# Tuning a minibinder against a Carboxylicivirga sigma-70 factor

The target was the RNA polymerase sigma-70 factor from Carboxylicivirga, possibly just one domain of it.

Target sequence: MRPSSNEQKLFNDLKSSDKRAFDSLFKLYYTPLCRFALTIIRSESMAEEAVQDTFVHLWEKRTKITQATNVKSYLFKSVYNQCLWLIKKNKTQRFYENKYALEAPTELSDEEQQNWEAFKTYIQSAVSNLPDKCRQIFLLRRYEGLTNTEIAEYLNLSIKTVDNQLSIAIHKLKKELHPHIKNLIIVIFIGNL

Starting binder sequence: MTERERLERQLEELKENLEILYEIATSDDDDDETSLEAWFDVAPLAVRIVSIMARLAEVEEDE

Predicted complex (target, then binder):
Amino acid sequence: MRPSSNEQKLFNDLKSSDKRAFDSLFKLYYTPLCRFALTIIRSESMAEEAVQDTFVHLWEKRTKITQATNVKSYLFKSVYNQCLWLIKKNKTQRFYENKYALEAPTELSDEEQQNWEAFKTYIQSAVSNLPDKCRQIFLLRRYEGLTNTEIAEYLNLSIKTVDNQLSIAIHKLKKELHPHIKNLIIVIFIGNL
Amino acid sequence: MTERERLERQLEELKENLEILYEIATSDDDDDETSLEAWFDVAPLAVRIVSIMARLAEVEEDE
């Protein structure tokens, strides 16, 4: 993701509290950010909320953003983080309704479901290959939705131990999954040539 | 809009979003939980893209 020099200039002007630069960035990025968020959330209202909240936070934090920051990367990562936050917020509310969702992404066609089931086998294998402590903490964090503090209390561990074990799990999973994801990306961008 | 044209538009949009997710997933912070979540979101998106590519190949052969 590489912005034009004009877009980077707008971002620099925004950091100097230029409201017209903010409005220009909003107009330029609103639609592509909503399309991206919709891929993640699959709810138009929540996707728009994520993008709107991202721009509110952008304005509030505008003077604190480092000058070297790539504007496209910043905006898309910020929207992605907001999407993750909204998804987690909805799970927390459903927990109070005595409902708990531990699932892979849904709303796939029958063909997409078959391809997802094949990839799910790679994910399940990678998770099962984690050392027992790493796996337990990862599952509590990722599928039970516990915070690191809650995991530490539940398992009677220090927060530092939970952080370390989660970092180990993340590192091992990314290494094991990387070849499979890389191969899919290569097929997508080269194999339809 | 024909089915072929609709699928082509959808494919290009999803490929663009896959590039974005892949860049988030491969950020320099290997221990970043956000980058791991992005890795998990890349897979279903990639599966969806491959399925659309296969459907497009079938439509093109029938024409």

All structures and binding outcomes here were computed, and none was checked by experiment.

## Step 1: W39Q and I49M

In the W39Q/I49M variant, predicted recognition of the target was about as good as in the starting design, which served as the reference. Binder Trp39 had rested against target Lys174, His178 and Ile181. Gln39 traded His178 for Leu177 and hydrogen-bonded to the backbone of Lys174, while binder Met49 touched target Phe189 instead of Ile188. This suggested that position 39 could do without a large aromatic ring. The reference stayed as it was.

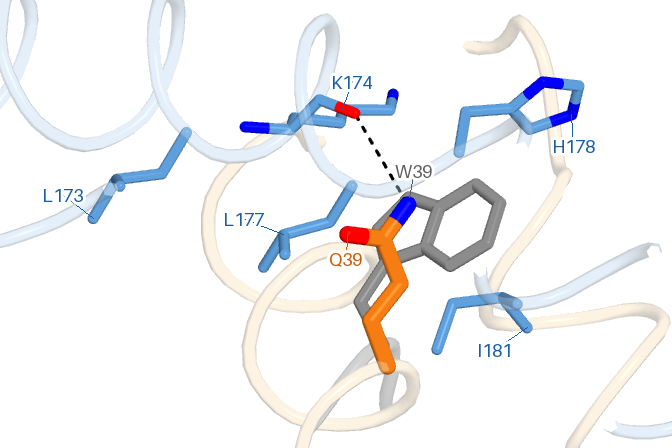
W39Q beside target Leu173, Lys174, Leu177, His178 and Ile181, with the old side chain in gray, the new one in orange and target residues in blue. Dashes in these pictures mark polar contacts in a single prediction; the text follows the consensus of the predictions, so the two can differ.

## Step 2: L21H and S35A

Variant L21H/S35A was predicted to be strongly affinity-lowering and was dropped. Binder Leu21 had sat against target Phe36, Ile40 and Tyr80, and binder Ser35 had hydrogen-bonded to target Lys174. The variant could not be placed reliably on the target, so its contacts were unknown. A polar histidine in that greasy patch was a plausible cause, though this step could not separate the two mutations.

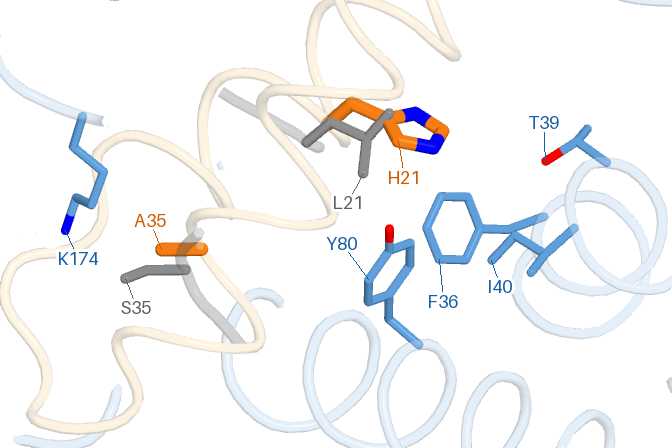
L21H and S35A with target Phe36, Thr39, Ile40, Tyr80 and Lys174.

## Step 3: L18M and D41Q

The L18M/D41Q variant's modelled grip was far looser than the reference's. Binder Leu18 had leaned on target Ile188 and Phe189, and binder Asp41 had hydrogen-bonded to target Tyr80. Again, no trustworthy bound structure emerged. Methionine is more flexible than leucine, and glutamine is longer than aspartate and uncharged, so either could have upset a close fit. Neither was kept.

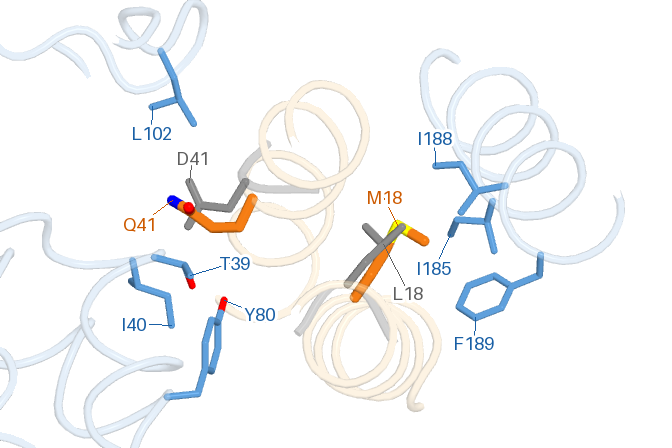
L18M and D41Q with target Thr39, Ile40, Tyr80, Leu102, Ile185, Ile188 and Phe189.

## Step 4: E23V and T34M

E23V with T34M yielded a binder predicted to grip about as firmly as the reference. In the first helix, binder Val23 gave up the hydrogen bond Glu23 had made to the backbone of target Met1. In the second, binder Met34 still lay against target Tyr80 and Asn81 but lost threonine's hydrogen bond to Asn81. Neither bond appeared essential, and the reference was retained.

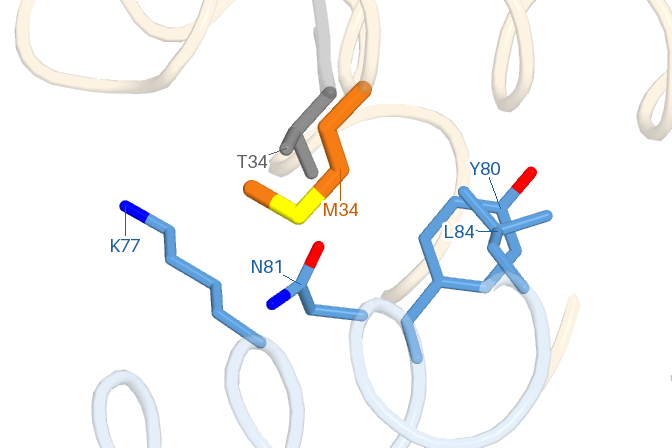
T34M with target Lys77, Tyr80, Asn81 and Leu84.

## Step 5: L11Y, D31Y and S35D

In the L11Y/D31Y/S35D variant, the computed hold on the target was essentially unchanged. Binder position 11 went from no stable contact to grazing target Ile188. In the binder's loop, Tyr31 left target Ser167 for His171 and Lys174, hydrogen-bonding to the histidine. Binder Asp35 swapped serine's hydrogen bond to target Lys174 for a salt bridge with Lys77. Contacts with target Thr39 were lost elsewhere, perhaps offsetting the gains, and nothing was carried forward.

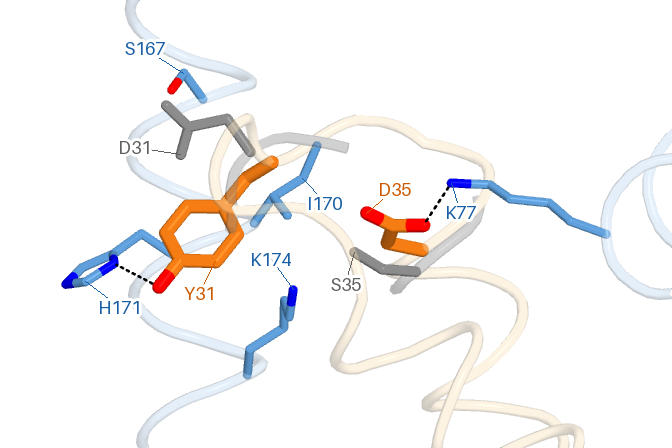
D31Y and S35D with target Lys77, Ser167, Ile170, His171 and Lys174.

## Step 6: E33N and L45V

Introducing E33N and L45V gave no real shift in predicted binding. Binder Glu33 had formed a salt bridge with target Arg141, which the shorter, neutral Asn33 only brushed. Binder Val45 likewise barely reached target Thr39, where leucine had made firm contact. Both original interactions seemed dispensable, but removing them brought no benefit, so the reference stood.

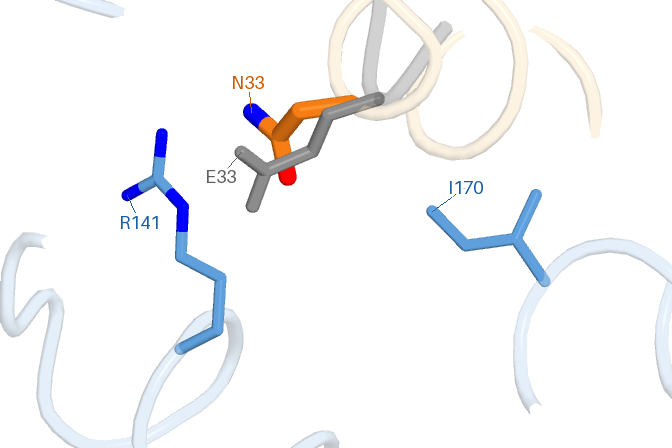
E33N with target Arg141 and Ile170.

## Step 7: D31E and V42N

In the D31E/V42N variant, predicted recognition was far poorer, and the pair was discarded. Binder Asp31 had touched target Ser167, and binder Val42 had sat against target Ile181. The variant's placement was too uncertain to read contacts from. Since position 31 had accepted tyrosine in step 5, I suspected Asn42, a polar amide facing a hydrocarbon side chain, but it was never tested alone.

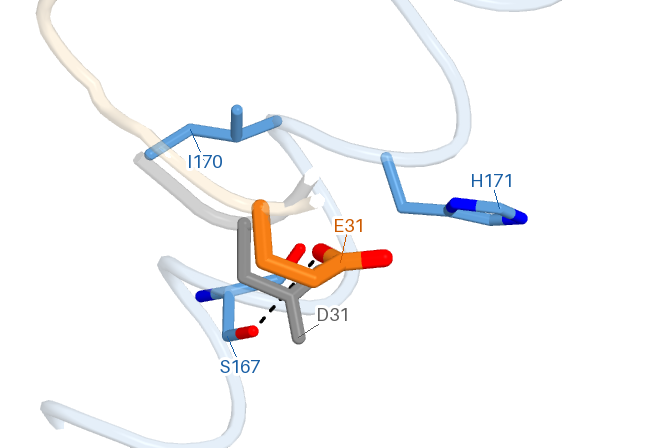
D31E with target Ser167, Ile170 and His171.

## Step 8: I24V, E37Q and V47R

Variant I24V/E37Q/V47R came out as affinity-lowering in the prediction and was not kept. Binder Val24 preserved isoleucine's contacts with target Lys77 and Tyr80. Binder Gln37 kept its backbone hydrogen bond to Tyr80, but the salt bridge to target Arg142 became a neutral hydrogen bond. Binder Arg47 found no lasting partner, whereas valine had touched target Glu112. The lost charge pairing may have mattered, although binder Leu21 also slipped off target Ile40.

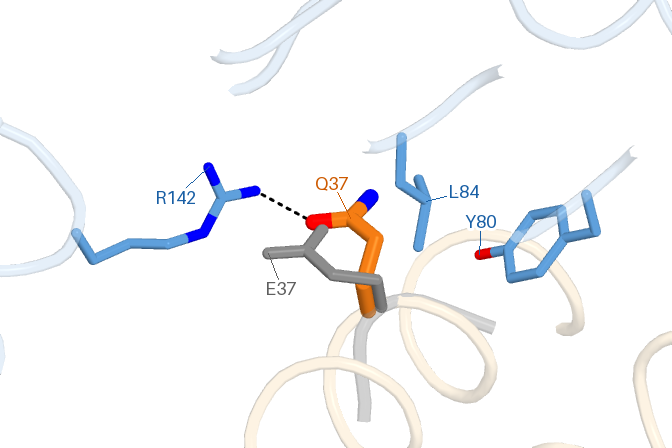
E37Q with target Tyr80, Leu84 and Arg142.

## Step 9: D32E and P44Y

The D32E/P44Y variant's predicted grip was tighter than before, making it the new reference. Binder Asp32 had paired with target Lys77, whereas Glu32 hydrogen-bonded to target Ser167 and lay against Ile170. Binder Tyr44 met the same target residues as the proline had, Pro105 and Trp116.

Position 44 sits within the second helix, where proline cannot donate a backbone hydrogen bond. Tyrosine may have steadied that helix while offering more surface to the target's tryptophan, though Glu32 could equally have contributed.

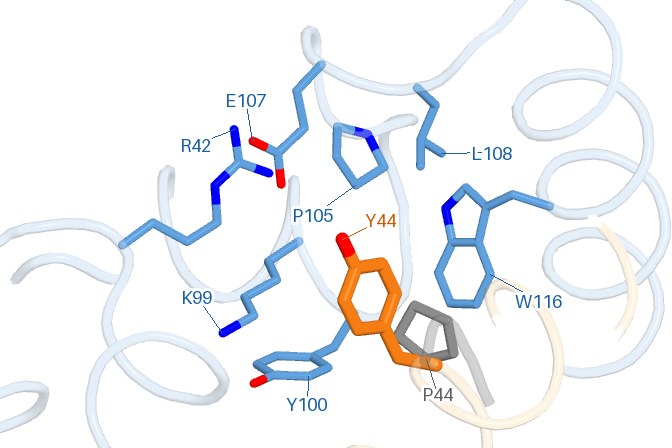
P44Y with target Arg42, Lys99, Tyr100, Pro105, Glu107, Leu108 and Trp116.

## Step 10: W39M and A43G

W39M with A43G yielded a binder expected to grip more firmly than the reference, and both were carried forward. Binder Met39 kept tryptophan's contacts with target Lys174 and His178 and exchanged Ile181 for Leu177. Binder Gly43 only skimmed target Phe119 and Ile181, which alanine had pressed against.

Elsewhere, binder Tyr22 gained contact with target Ile181 and a hydrogen bond to His178. Trimming bulk may have let the helices settle better, but neither mutation could be credited alone.

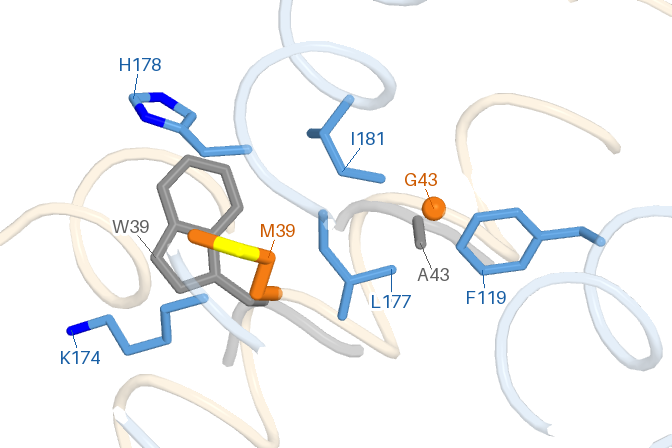
W39M and A43G with target Phe119, Lys174, Leu177, His178 and Ile181.

## Step 11: L14V and F40E

In the L14V/F40E variant, the modelled hold was weaker, so the reference stayed. Binder position 14 lost only a faint contact with target Thr39. Binder Phe40, however, had nestled among target Ile123, Phe138, Arg142 and Leu177. Glu40 formed a salt bridge with Arg142 and still touched Ile123, but let go of Phe138 and Leu177. The charge pair probably could not pay for placing a carboxylate in a mostly hydrophobic pocket.

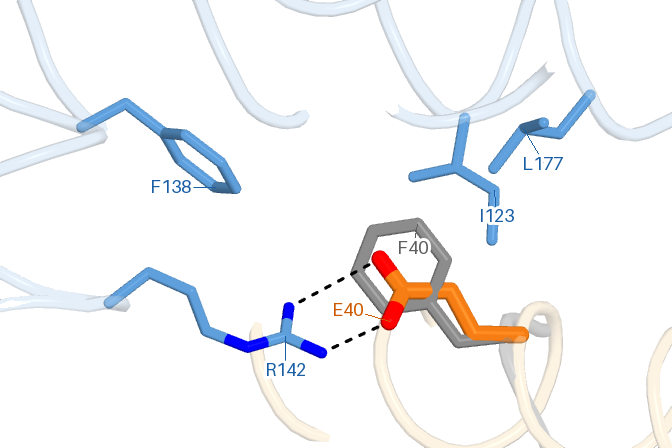
F40E with target Ile123, Phe138, Arg142 and Leu177.

## Step 12: V47A, V50L and S51V

Introducing V47A, V50L and S51V improved predicted binding, and this variant became the reference. Binder Val47 had touched target Asn115 and Phe119; Ala47 sat against Asn115 and Trp116, with a backbone hydrogen bond to Asn115. Binder Leu50 stayed on target Ile188, and binder Val51 added target Glu111 to serine's contact with Glu112.

The smaller residue at 47 may have allowed a closer approach while the larger ones filled space further along. Binder Glu32 also gained a salt bridge with target Lys174, so the cause remained shared.

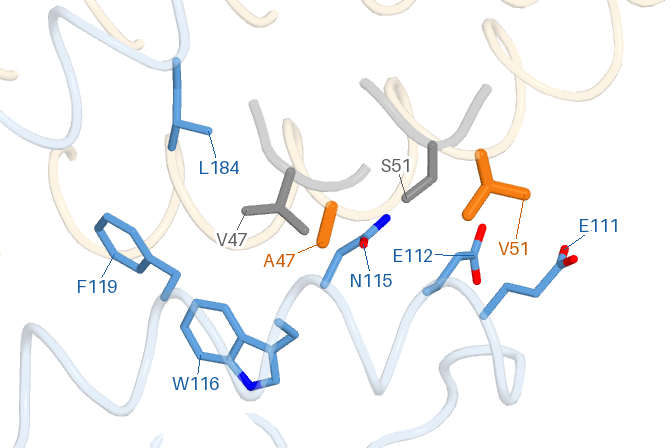
V47A and S51V with target Glu111, Glu112, Asn115, Trp116, Phe119 and Leu184.

## Step 13: S35A and E60K

In the S35A/E60K variant, predicted recognition was intact, and the reference did not change. Binder Ala35 touched target Lys174 just as serine did by this stage, and binder position 60 made no stable contact with either charge. That pointed to L21H as the likelier problem in step 2, with the caveat that Ser35 had still been making a hydrogen bond in that earlier design.

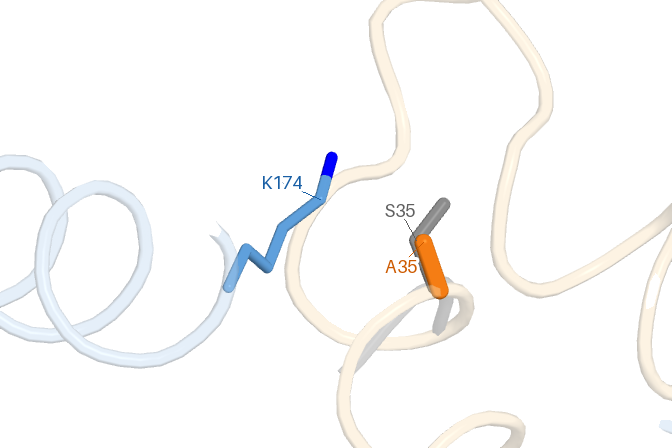
S35A with target Lys174.

## Step 14: E13Q, S35D and A46E

Variant E13Q/S35D/A46E was computed to be affinity-lowering and was set aside. Binder Gln13 stayed against target Arg35, and binder Asp35 added salt bridges to target Lys77 and Lys174. Binder Ala46 had touched target Leu184, and Glu46 brought a charge against both Leu184 and Ile188. Nearby, binder Met53 lost Ile188. With S35D tolerated in step 5, the glutamate in hydrophobic surroundings was the leading suspect.

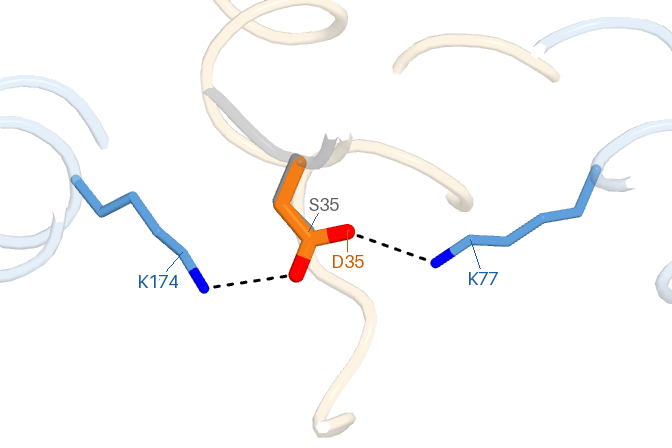
S35D with target Lys77 and Lys174.

## Step 15: A46I and V51L

The A46I/V51L variant's predicted grip was looser than the reference's, and neither mutation was kept. Binder Ile46 reached beyond target Leu184 to Ile185 and Ile188, while binder Leu51 kept valine's contacts with target Glu111 and Glu112. However, binder Leu18 lost target Ile188, and binder Glu32 lost its salt bridge to target Lys174. Taken with step 14, this hinted that extra bulk at 46, charged or not, displaced other contacts.

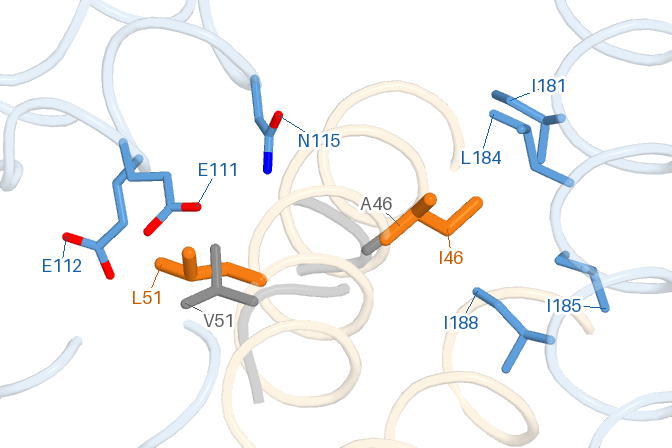
V51L and A46I with target Glu111, Glu112, Asn115, Ile181, Leu184, Ile185 and Ile188.

## Step 16: A25F, M39L and M53Q

A25F, M39L and M53Q yielded a binder predicted to grip less firmly than the reference, so they were rejected. Binder Ala25 had barely reached the target, whereas Phe25 lay against target Lys174 and His178. Binder Met39 had covered those same residues, and Leu39 sat on target Leu177 and Ile181 instead. Binder Gln53 replaced methionine's nonpolar contact with target Ile188 by a hydrogen bond to its backbone. Crowding around 25 and 39, or poorer coverage of Ile188, could have explained the decline.

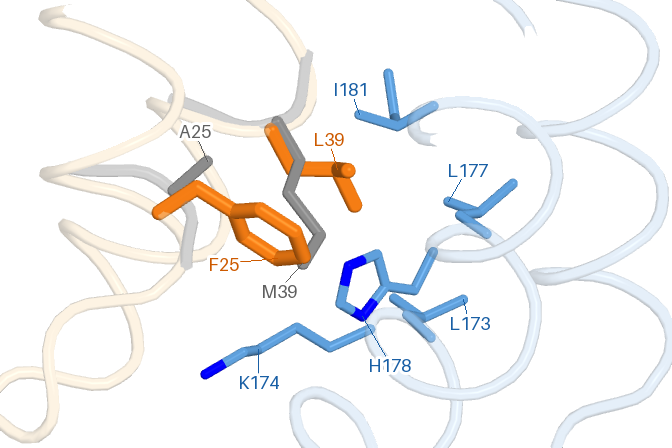
M39L and A25F with target Leu173, Lys174, Leu177, His178 and Ile181.

## The final design and what the predictions favored

The best design was the one from step 12, carrying D32E, W39M, A43G, P44Y, V47A, V50L and S51V. It had a confidently modelled interface and was predicted to bind far better than the start.

Final binder sequence: MTERERLERQLEELKENLEILYEIATSDDDDEETSLEAMFDVGYLAARILVIMARLAEVEEDE

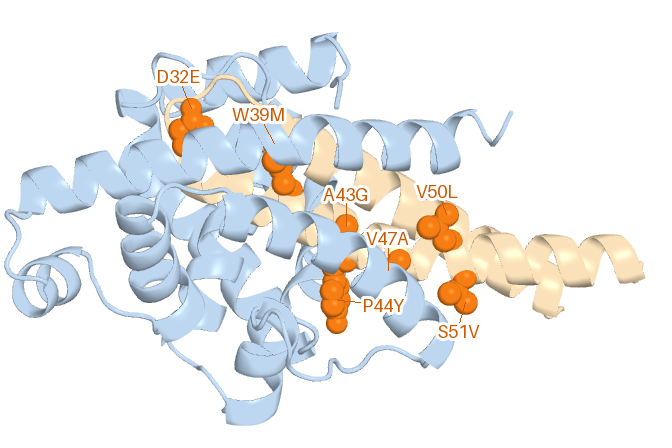
The whole final complex, with the target in pale blue, the binder in pale orange and side chains that differ from the start as orange spheres.

The predictions favored a hydrophobic core spread over both binder helices. In the first, Leu18 covered target Ile185, Ile188 and Phe189, and Leu21 met target Phe36, Ile40 and Tyr80. In the second, Leu36 and Phe40 occupied the area around target Ile123, Phe138, Leu173 and Leu177. Binder Val42 sat on target Ile181, and binder Ile49, Leu50 and Met53 gathered around target Ile188.

Side-chain size also appeared to matter. The preferred binder combined flexible Met39 and aromatic Tyr44, the latter against target Trp116, with small residues at 43, 46 and 47 and valine at 51. Its polar contacts included binder Glu32 with target Lys174, Glu37 with target Arg142, and Asp41 with target Tyr80 and Lys99. Binder positions 23, 33, 34 and 35 were more forgiving.

Because mutations always came in groups, the cautions remained inferences. The predictions argued against polar or charged residues at binder positions 21, 40, 42 and 46, extra bulk at 46, and proline at 44. New salt bridges did not rescue variants that also gave up hydrophobic packing.